Scientist: The target is methylaspartate mutase from Actinomycetes: MKRLVLLSSVSSDAHTWNLVYLQLLIEELGHDVVNLGACVPDGLLVESALRHGPDLVVLSTVNGHGYGDGKRVITALRAQQALRNTPVVIGGKLGVAGPLEPERVDELRAAGFDAVFGTDAGAEELRRFIGDLVPTSAGGELVT

The starting binder is this antibody Fv: VH: EVTLKESGPALVKPTQTLTLTCTFSGFSSSPFLISVGWIRQPPGKALEWLANIYFNDDKHYNPSLKNRLTISKDTSKNQVVLTMTNMDPVDTATYYCARVKHHYFGVWGQGTMVTVSS VL: DIQMTQSPSSLSASVGDRVTITCLASEDIDGALAWYQQKPGKAPKLLIYAADILESGVPSRFSGSGSGTDYTLTISSLQPEDFATYYCQQYIRSSFTFGGGTKVEIK

Predicted complex (target, then binder):
């Protein structure tokens, strides 16, 4: 099934090229992407998610502030009843000195993230997860 | 709306391995985005969490049971499988599967009663 | 593991009574608490998540409150269909624990 993915950074993260890479990967897999870019305020993210009704929200940040920014952002998203069931994931370099401690990963999940890709292998895990979002095979029967 | 149903044996002998299957249906066309947990309840007793499997294949187990539990997902069959080794009469309980929503349990199956007896 | 102490273990009440059930966590769970209702022979049903947010379709007479380690489920006017066992559950960690349950019986 072709999905709509909302792709964004957080308000404190000015990096853009990792988002372009992820967008190209998602589009190569046959999905549509709304890419909000860098330095996205929480309000803009929430408004965009409500307007577009995405099947998945992907947050990517590489500035090391992913715990604090992530917790604030997910709290704002989950305050919206319409976004209660929308899958939301976060990945990238979430800690300043390296991967987040397991306790902080747990706290992000409890706050409402469906997956947290914050280990040394987090970028690879995120790419594999996205790869599993293969569209519904429209010609599966016809290809045989 | 998601529906879950547990299946497996009603009777297991001590020391045998229990295998339970949770089949889920009635939702969007992408079942791999479903996270599932297992919870049990001995007759007349409180709920006890066993294991979760998340849609990204992360797995978490009750620490007191982790050496006896294995959870896996087959998205092609819309199934989650729980295996529990070395069953004992104290493991007699109703076993539930439930959809995990942000780490709490939203929709529950009807449950399946498992008796462990000679 | 975070221990969840639920009280009382049982109570008797009449239709129309205000009922309060408490749940104490052994450490701060930052509002990551759910409440479930279970009727005899049935699976549990989610009532409240995030300490105070009602699940869709749950009557407004149910409310949740609390923070830190102390949490409360309140039924403002008990109805006949509310006689059941109630469980709290923390989900702040990837090792989830339930309270021991509170059985609400007809007085």
């Amino acid at each position: 099934m072709k999905r709509l993915v909302l792709l964004s950074s957080v308000s404190s993260d000015a990096h853009t090229w990792n988002l372009v890479y992820l967008q190209l990967l998602i589009e190569e897999l046959g999905h549509d992407v709304v890419n909000l870019g860098a330095c996205v305020p929480d309000g803009l993210l929430v408004e965009s998610a409500l307007r577009h009704g995405p099947d998945l929200v992907v947050l990517s940040t590489v500035n090391g502030h992913g715990y604090g920014d992530g917790k604030r952002v997910i709290t704002a998203l989950r305050a919206q009843q319409a976004l209660r069931n929308t899958p939301v994931v976060i990945g990238g370099k979430l800690g300043v000195a390296g991967p987040l401690e397991p306790e902080r990963v747990d706290e992000l999940r409890a706050a409402g993230f469906d997956a947290v890709f914050g280990t040394d292998a987090g970028a690879e895990e995120l790419r594999r997860f996205i790869g599993d979002l293969v569209p519904t095979s429209a010609g599966g029967e016809l290809v045989t | 709306e998601v529906t879950l149903k547990e299946s497996g044996p009603a009777l297991v002998k001590p020391t045998q391995t229990l295998t339970l299957t949770c089949t889920f249906s009635g939702f969007s066309s992408s079942p791999f985005l479903i996270s599932v947990g297992w919870i049990r309840q001995p007759p007349g007793k409180a709920l006890e969490w066993l294991a979760n499997i998340y849609f990204n294949d992360d797995k978490h187990y009750n620490p007191s049971l982790k050496n006896r539990l294995t959870i896996s997902k087959d998205t092609s069959k819309n199934q989650v499988v729980l295996t529990m080794t070395n069953m004992d009469p104290v493991d007699t309980a109703t076993y539930y599967c439930a959809r995990v929503k942000h780490h709490y349990f939203g929709v529950w199956g009807q449950g399946t009663m498992v008796t462990v007896s000679s | 593991d975070i221990q969840m102490t639920q009280s009382p273990s049982s109570l008797s009440a009449s239709v129309g009574d205000r009922v309060t059930i408490t749940c104490l966590a052994s450490e701060d769970i930052d509002g990551a608490l759910a409440w479930y209702q279970q009727k005899p022979g049935k699976a549990p049903k989610l009532l409240i998540y995030a300490a105070d947010i009602l699940e869709s379709g749950v009557p407004s007479r149910f409310s949740g409150s609390g923070s830190g380690t102390d949490y409360t489920l309140t039924i403002s006017s008990l109805q006949p269909e509310d006689f059941a066992t109630y469980y709290c559950q923390q989900y702040i960690r990837s090792s989830f624990t339930f309270g021991g349950g509170t059985k609400v019986e007809i007085k």

Where do they meet?

Colleague: The antibody's loops cover the target helix around Asp106, Glu107, Arg109 and Ala110, and reach target Asp114, Phe129, Lys71 and Arg84. Numbering is sequential along each chain, with no antibody scheme. All structures and binding outcomes here are computed predictions, not measurements.

Scientist: The first trial pairs heavy-chain Phe55→Tyr and His102→Asp. Phe55 rests against target Asp114, Ala115 and Phe129, while His102 touches target Gly112 and hydrogen-bonds to Asp114. Does the pair improve complementarity?

Colleague: No, predicted binding worsens greatly, with no reliable placement of the antibody. A carboxylate beside target Asp114 may be repelled, though neither change is isolated. The start remains the running best.

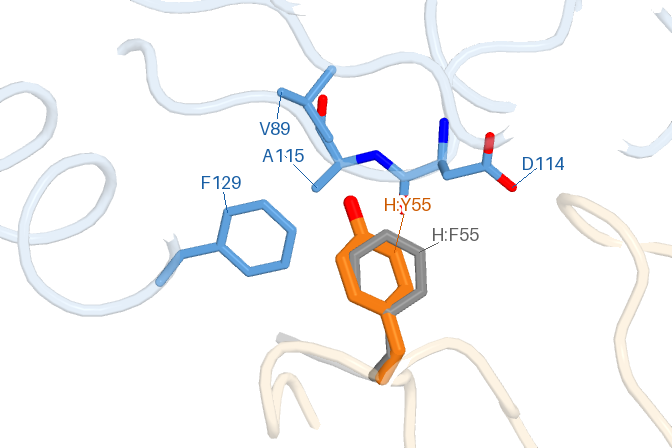
Heavy-chain Phe55→Tyr is overlaid on the earlier pose, with the old side chain gray, the new one orange, and target Asp114, Ala115 and Phe129 blue. The close-ups each come from a single predicted structure, whose polar contacts are dashed; the text goes by what most predictions agree on, which may be fewer bonds.

Scientist: Take heavy-chain Phe55→Leu with light-chain Glu55→Asp, where the glutamate forms a salt bridge with target Arg84. Is this variant a stronger binder?

Colleague: No, it is predicted to bind about as well, and is not kept. Leucine still touches target Asp114 and Phe129, while the shorter aspartate loses the bridge. Neither the ring nor that bridge seems essential.

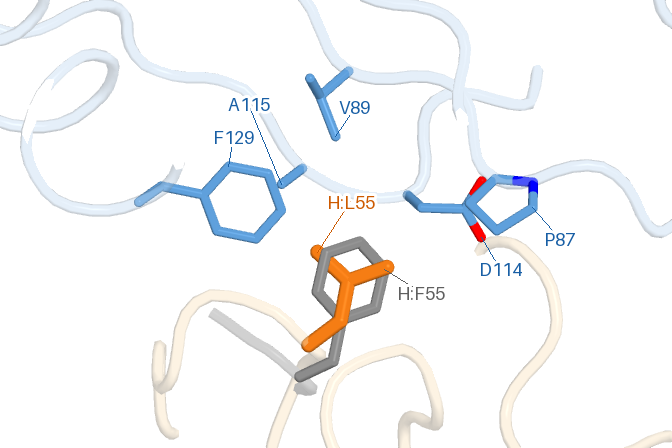
Heavy-chain Phe55→Leu is shown with target Asp114, Ala115 and Phe129.

Scientist: Heavy-chain Phe32 lies against target Phe129, Asp132 and Leu133, and light-chain Asp30 pairs with target Lys71. Would Phe32→Met with Asp30→Tyr strengthen the grip?

Colleague: No, the modelled grip weakens sharply, so both are dropped. There is no dependable complex whose contacts could explain why.

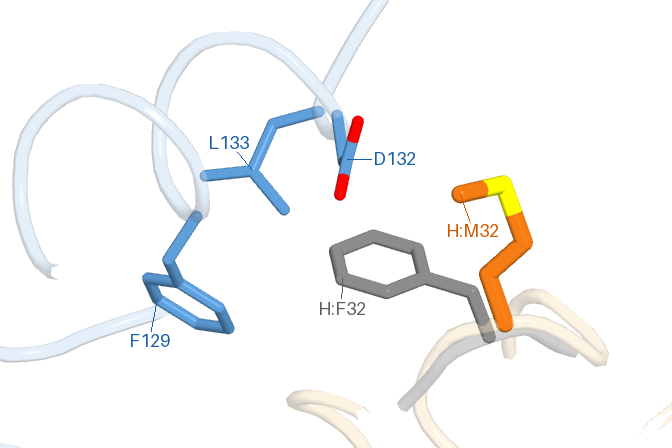
Heavy-chain Phe32→Met is overlaid on the earlier pose beside target Phe129, Asp132 and Leu133.

Scientist: Heavy-chain Pro31, in CDR-H1, has no lasting target contact. Suppose Pro31→Leu were present. Would this be a poorer binder?

Colleague: No, it is expected to be about as good, and proline stays. Leucine finds no stable partner either. Heavy-chain Ser30 loses its hydrogen bond to target Arg3, and heavy-chain Phe32 leaves target Phe129, apparently at little cost.

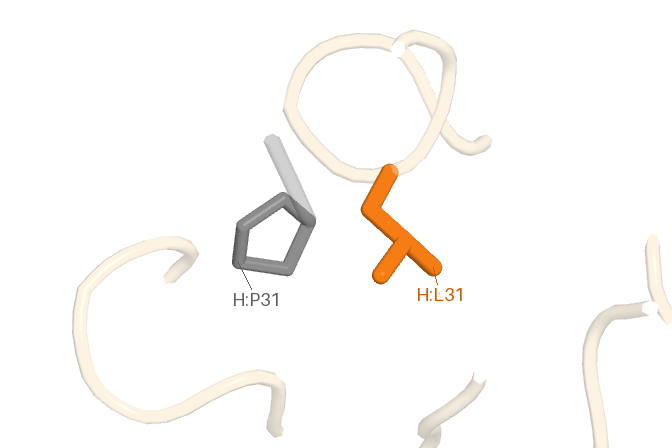
Heavy-chain Pro31→Leu is shown with no target residue near enough to draw.

Scientist: In CDR-H2, heavy-chain Tyr54 has no consistent partner, while neighbouring Phe55 covers target Asp114, Ala115 and Phe129. Does Tyr54→Lys with Phe55→Ala improve complementarity?

Colleague: No, computed binding is far worse, with no trustworthy pose, and neither is kept. Alanine may be too small for a surface that leucine can cover, though the lysine could also be responsible.

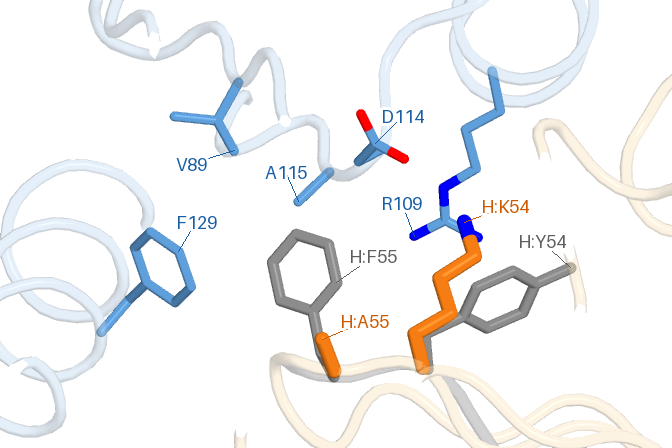
Heavy-chain Tyr54→Lys and Phe55→Ala are overlaid on the earlier pose near target Arg109, Asp114 and Phe129.

Scientist: In CDR-L3, light-chain Tyr91 touches target Ala110, and light-chain Arg93 touches target Glu103 and forms a salt bridge with Glu107. Is the variant with Tyr91→Arg and Arg93→Thr a stronger binder?

Colleague: No, it is predicted to be far weaker and is set aside. Its placement is uncertain, but it plausibly gives up both aromatic packing and a charge pair along the helix.

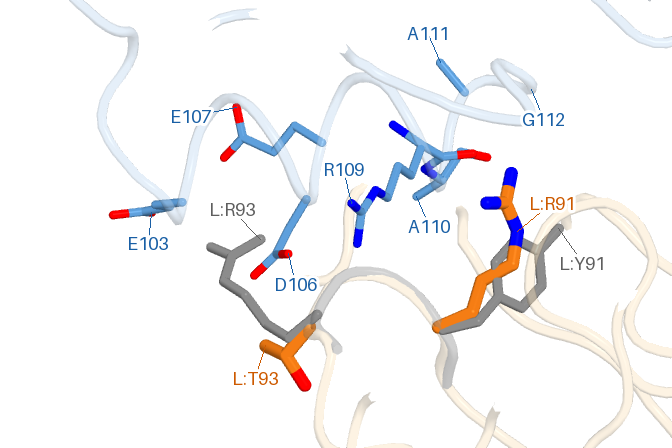
Light-chain Tyr91→Arg and Arg93→Thr are overlaid on the earlier pose beside target Glu103, Glu107 and Ala110.

Scientist: Heavy-chain Asn56 grazes target Ala115, Phe117 and Phe129, and heavy-chain His60 hydrogen-bonds to target Arg109. Would Asn56→Val with His60→Val strengthen the grip?

Colleague: No, predicted binding stays roughly where it was. Val56 settles against those nonpolar residues, while Val60 loses contact, so gain and loss may cancel. The start is still the running best.

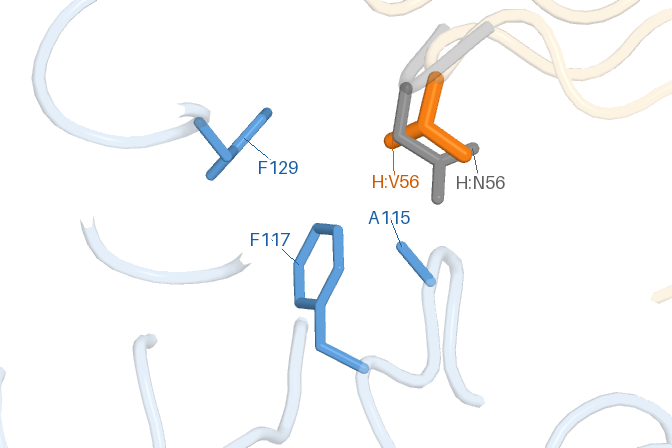
Heavy-chain Asn56→Val is shown with target Ala115, Phe117 and Phe129.

Scientist: Light-chain Tyr49, in the framework, leans on target Arg84, and light-chain Tyr91 on target Ala110. Suppose Tyr49→Gln and Tyr91→Met were present. Would the binder be poorer?

Colleague: Yes, much poorer in the prediction, with no settled pose, so neither carries forward. Flexible side chains may substitute badly for flat rings, but this trial cannot say which ring matters.

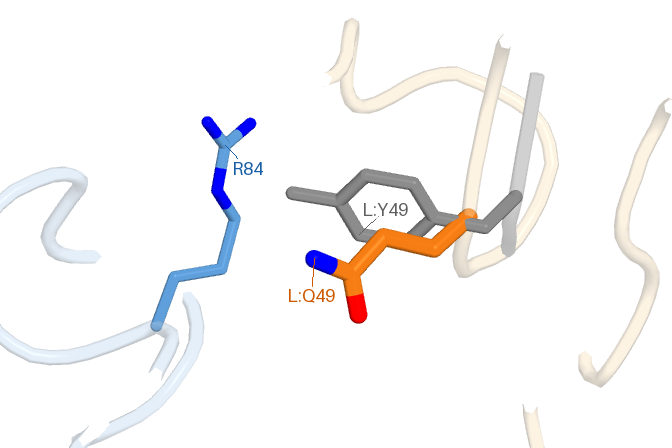
Light-chain Tyr49→Gln is shown with target Arg84.

Scientist: Does light-chain Tyr91→Lys alone, at that contact with target Ala110, improve complementarity?

Colleague: No, modelled binding worsens greatly, the pose is again unreliable, and tyrosine stays. This isolates position 91. Since the arginine and neutral methionine variants also fare badly, losing the ring is a simpler explanation than charge alone. Alanine's small side chain leaves room for a ring to lie close against a helix.

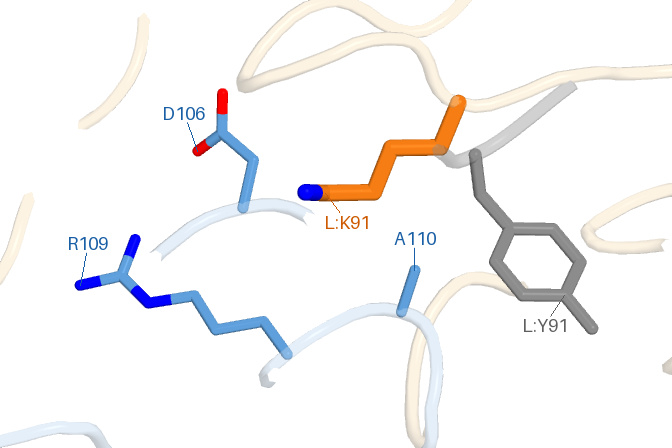
Light-chain Tyr91→Lys is overlaid on the earlier pose near target Asp106, Arg109 and Ala110.

Scientist: Heavy-chain His60 still hydrogen-bonds to target Arg109. Is the His60→Arg variant a stronger binder?

Colleague: Yes, it is predicted to be stronger and becomes the running best. Arginine lies against target Asp106, forms a salt bridge with it and hydrogen-bonds to the backbone of target Pro102. Its reach and charge probably outweigh repulsion from nearby target Arg109.

The pose also shifts. Heavy-chain Asn56 gains a hydrogen bond to target Arg109, and heavy-chain His103 engages target Asp106. Heavy-chain Ser30 releases target Arg3, and heavy-chain Phe32 leaves target Phe129 and Leu133.

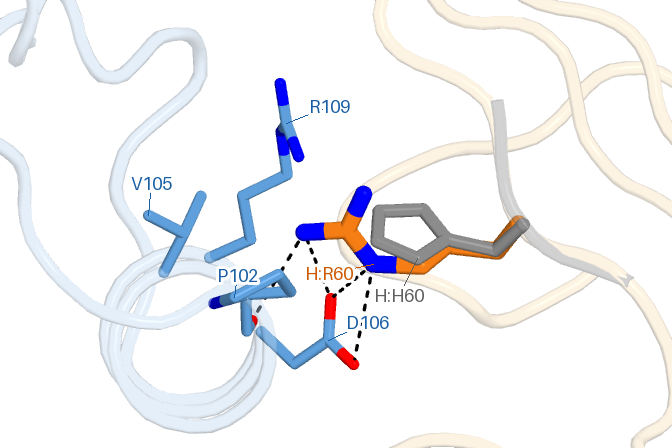
Heavy-chain His60→Arg is shown near target Pro102, Asp106 and Arg109, with the old binder overlaid on the new pose.

Scientist: Heavy-chain His102 now touches and hydrogen-bonds to target Gly112 and Asp114, and light-chain Asp30 still pairs with target Lys71. Would His102→Trp with Asp30→Trp strengthen the grip?

Colleague: No, computed binding stays about level, and neither is kept. Trp102 retains both hydrogen bonds and reaches target Arg78 and Arg109. Trp30 trades the salt bridge for packing against target Lys71 and Glu107. As the pose shifts, heavy-chain Lys101 leaves target Asn85 and pairs with Asp114, while heavy-chain Asn56 loses its hydrogen bond. The added bulk seems to exchange contacts without net benefit.

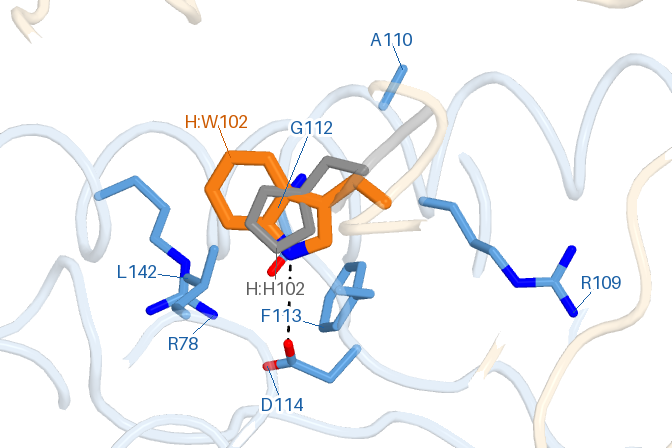
Heavy-chain His102→Trp is shown with target Arg78, Arg109, Gly112 and Asp114.

Scientist: Heavy-chain Asp58 forms a salt bridge with target Arg109, and light-chain Arg93 now bridges to both target Glu103 and Glu107. Suppose Asp58→Phe and Arg93→His were present. Would the binder be poorer?

Colleague: Yes, it is predicted to be far poorer, with no credible placement, so the running best stands. Phenylalanine is uncharged and histidine mostly so, making lost charge pairing a likely cause, though either change could dominate.

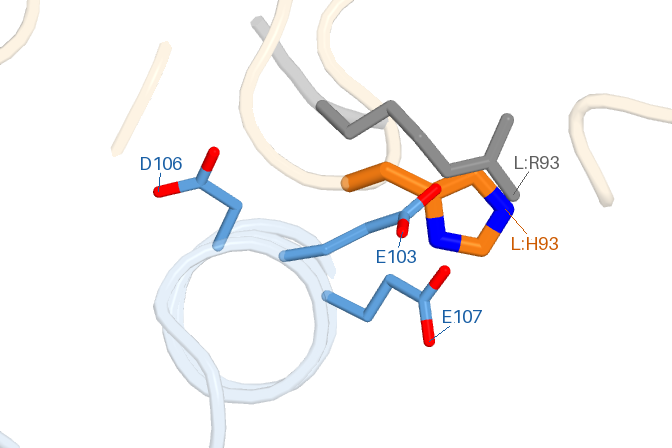
Light-chain Arg93→His is overlaid on the earlier pose beside target Glu103, Asp106 and Glu107.

Scientist: In CDR-H3, heavy-chain His102 holds target Gly112 and Asp114. Heavy-chain His103 touches target Asp106, Arg109 and Ala110 and hydrogen-bonds to the Asp106 backbone. Does His102→Arg with His103→Asn improve complementarity?

Colleague: Yes, predicted binding improves, and both join the running best. Arg102 forms a salt bridge with target Asp114 and hydrogen-bonds to the backbones of target Arg84 and Gly112, despite nearby target Arg78. Asn103 keeps only the backbone bond. The pose moves, bringing light-chain Phe96 against target Asp106 and breaking heavy-chain Asn56's bond to target Arg109. Positive charge near Asp114 may help, consistent with the aspartate variant's poor showing, but neither change is isolated.

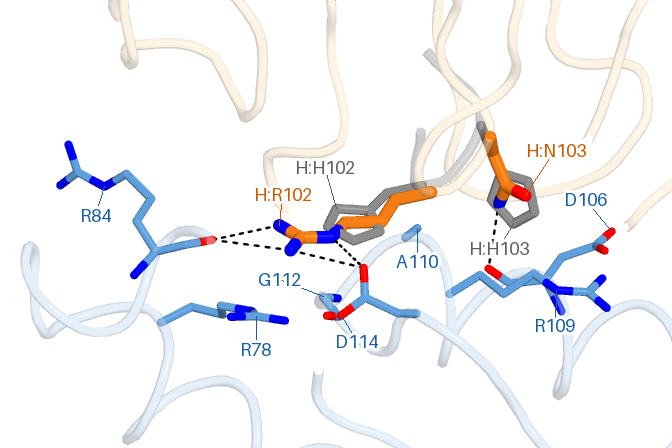
Heavy-chain His102→Arg and His103→Asn are shown with target Arg84, Asp106, Gly112 and Asp114.

Scientist: Heavy-chain Pro31 still lacks a regular partner, and heavy-chain Asn56 only brushes target Arg109 and Val116. Is the variant with Pro31→Leu and Asn56→Glu a stronger binder?

Colleague: Yes, it is modelled as stronger and becomes the running best. Glu56 forms a salt bridge with target Arg109, hydrogen-bonds to the Val116 backbone and lies against Ala115 and Phe117. With another shift in pose, Leu31 meets target Arg3 and Leu56. Heavy-chain Leu33 gains target Asp114, while heavy-chain Phe32 and Phe55 lose target Asp132 and Ala115, respectively.

Glutamate's length and charge are a plausible explanation, since Pro31→Leu alone makes little difference in the starting design. Here, though, the leucine makes contacts and may contribute.

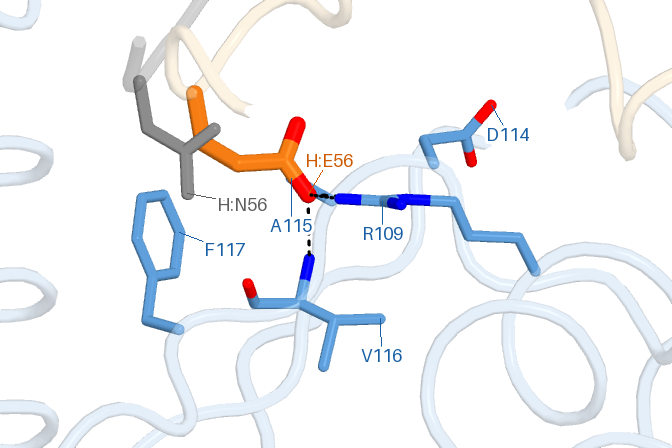
Heavy-chain Asn56→Glu is shown with target Arg109, Ala115, Val116 and Phe117.

Scientist: Heavy-chain Phe32 now just skims target Leu142. Would Phe32→Asn strengthen the grip?

Colleague: No, expected binding hardly moves, and phenylalanine stays. Asparagine makes no persistent contact, suggesting that this position contributes little in the current pose.

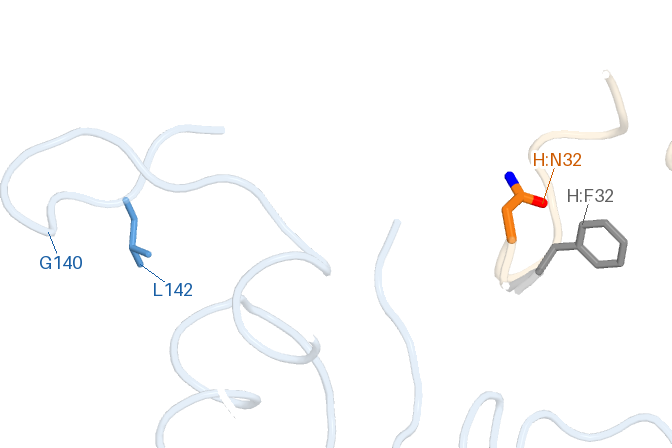
Heavy-chain Phe32→Asn is shown with target Gly140 and Leu142.

Scientist: Light-chain Tyr49 now has only a glancing contact with target Arg84. Suppose Tyr49→Asn were present. Would the binder be poorer?

Colleague: No, it is predicted to be about as good, and the change is not kept. The contact disappears, but it is probably too marginal to matter.

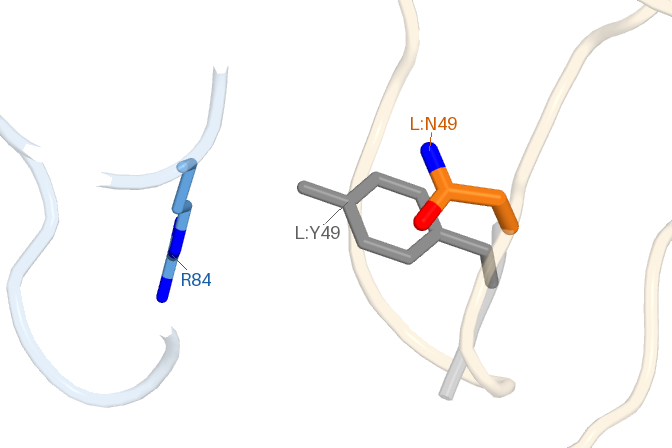
Light-chain Tyr49→Asn is shown with target Arg84.

Scientist: Which design is best overall?

Colleague: The one with heavy-chain Pro31→Leu, Asn56→Glu, His60→Arg, His102→Arg and His103→Asn: VH: EVTLKESGPALVKPTQTLTLTCTFSGFSSSLFLISVGWIRQPPGKALEWLANIYFEDDKRYNPSLKNRLTISKDTSKNQVVLTMTNMDPVDTATYYCARVKRNYFGVWGQGTMVTVSS VL: DIQMTQSPSSLSASVGDRVTITCLASEDIDGALAWYQQKPGKAPKLLIYAADILESGVPSRFSGSGSGTDYTLTISSLQPEDFATYYCQQYIRSSFTFGGGTKVEIK

It is predicted to bind far better than the start, with a confidently modelled interface. Here heavy-chain Arg102 hydrogen-bonds to the backbones of target Ala110 and Ala111 instead of pairing with Asp114, so that salt bridge appears to depend on the pose. Heavy-chain loop and framework residues also meet the target's tail, between Thr136 and Thr144.

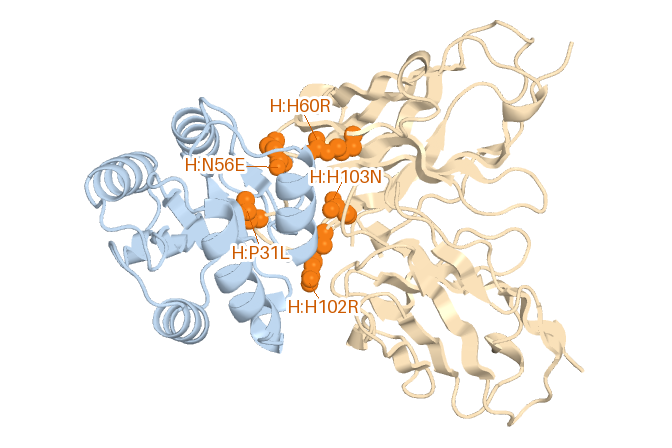
The whole final complex shows the target in pale blue and the binder in pale orange, with side chains that differ from the start as orange spheres.

Scientist: So what does this target want from a binder?

Colleague: The predictions favor matching charges along its helix: arginine at heavy-chain 60 for target Asp106, arginine at light-chain 93 for target Glu107, and carboxylates at heavy-chain 56 and 58 for target Arg109. They also favor light-chain Tyr91 against target Ala110, a sizeable hydrophobic residue at heavy-chain 55 against target Phe129, and a long hydrogen-bond donor at heavy-chain 102. Heavy-chain Arg60 and light-chain Tyr91 have the clearest support, because single changes isolate them.

They disfavor replacing that tyrosine and, on evidence from paired changes, shrinking heavy-chain 55 to alanine, putting an acid at heavy-chain 102, or removing the charges at heavy-chain 58 and light-chain 93. Heavy-chain 32 and light-chain 49 appear to matter little in the final pose.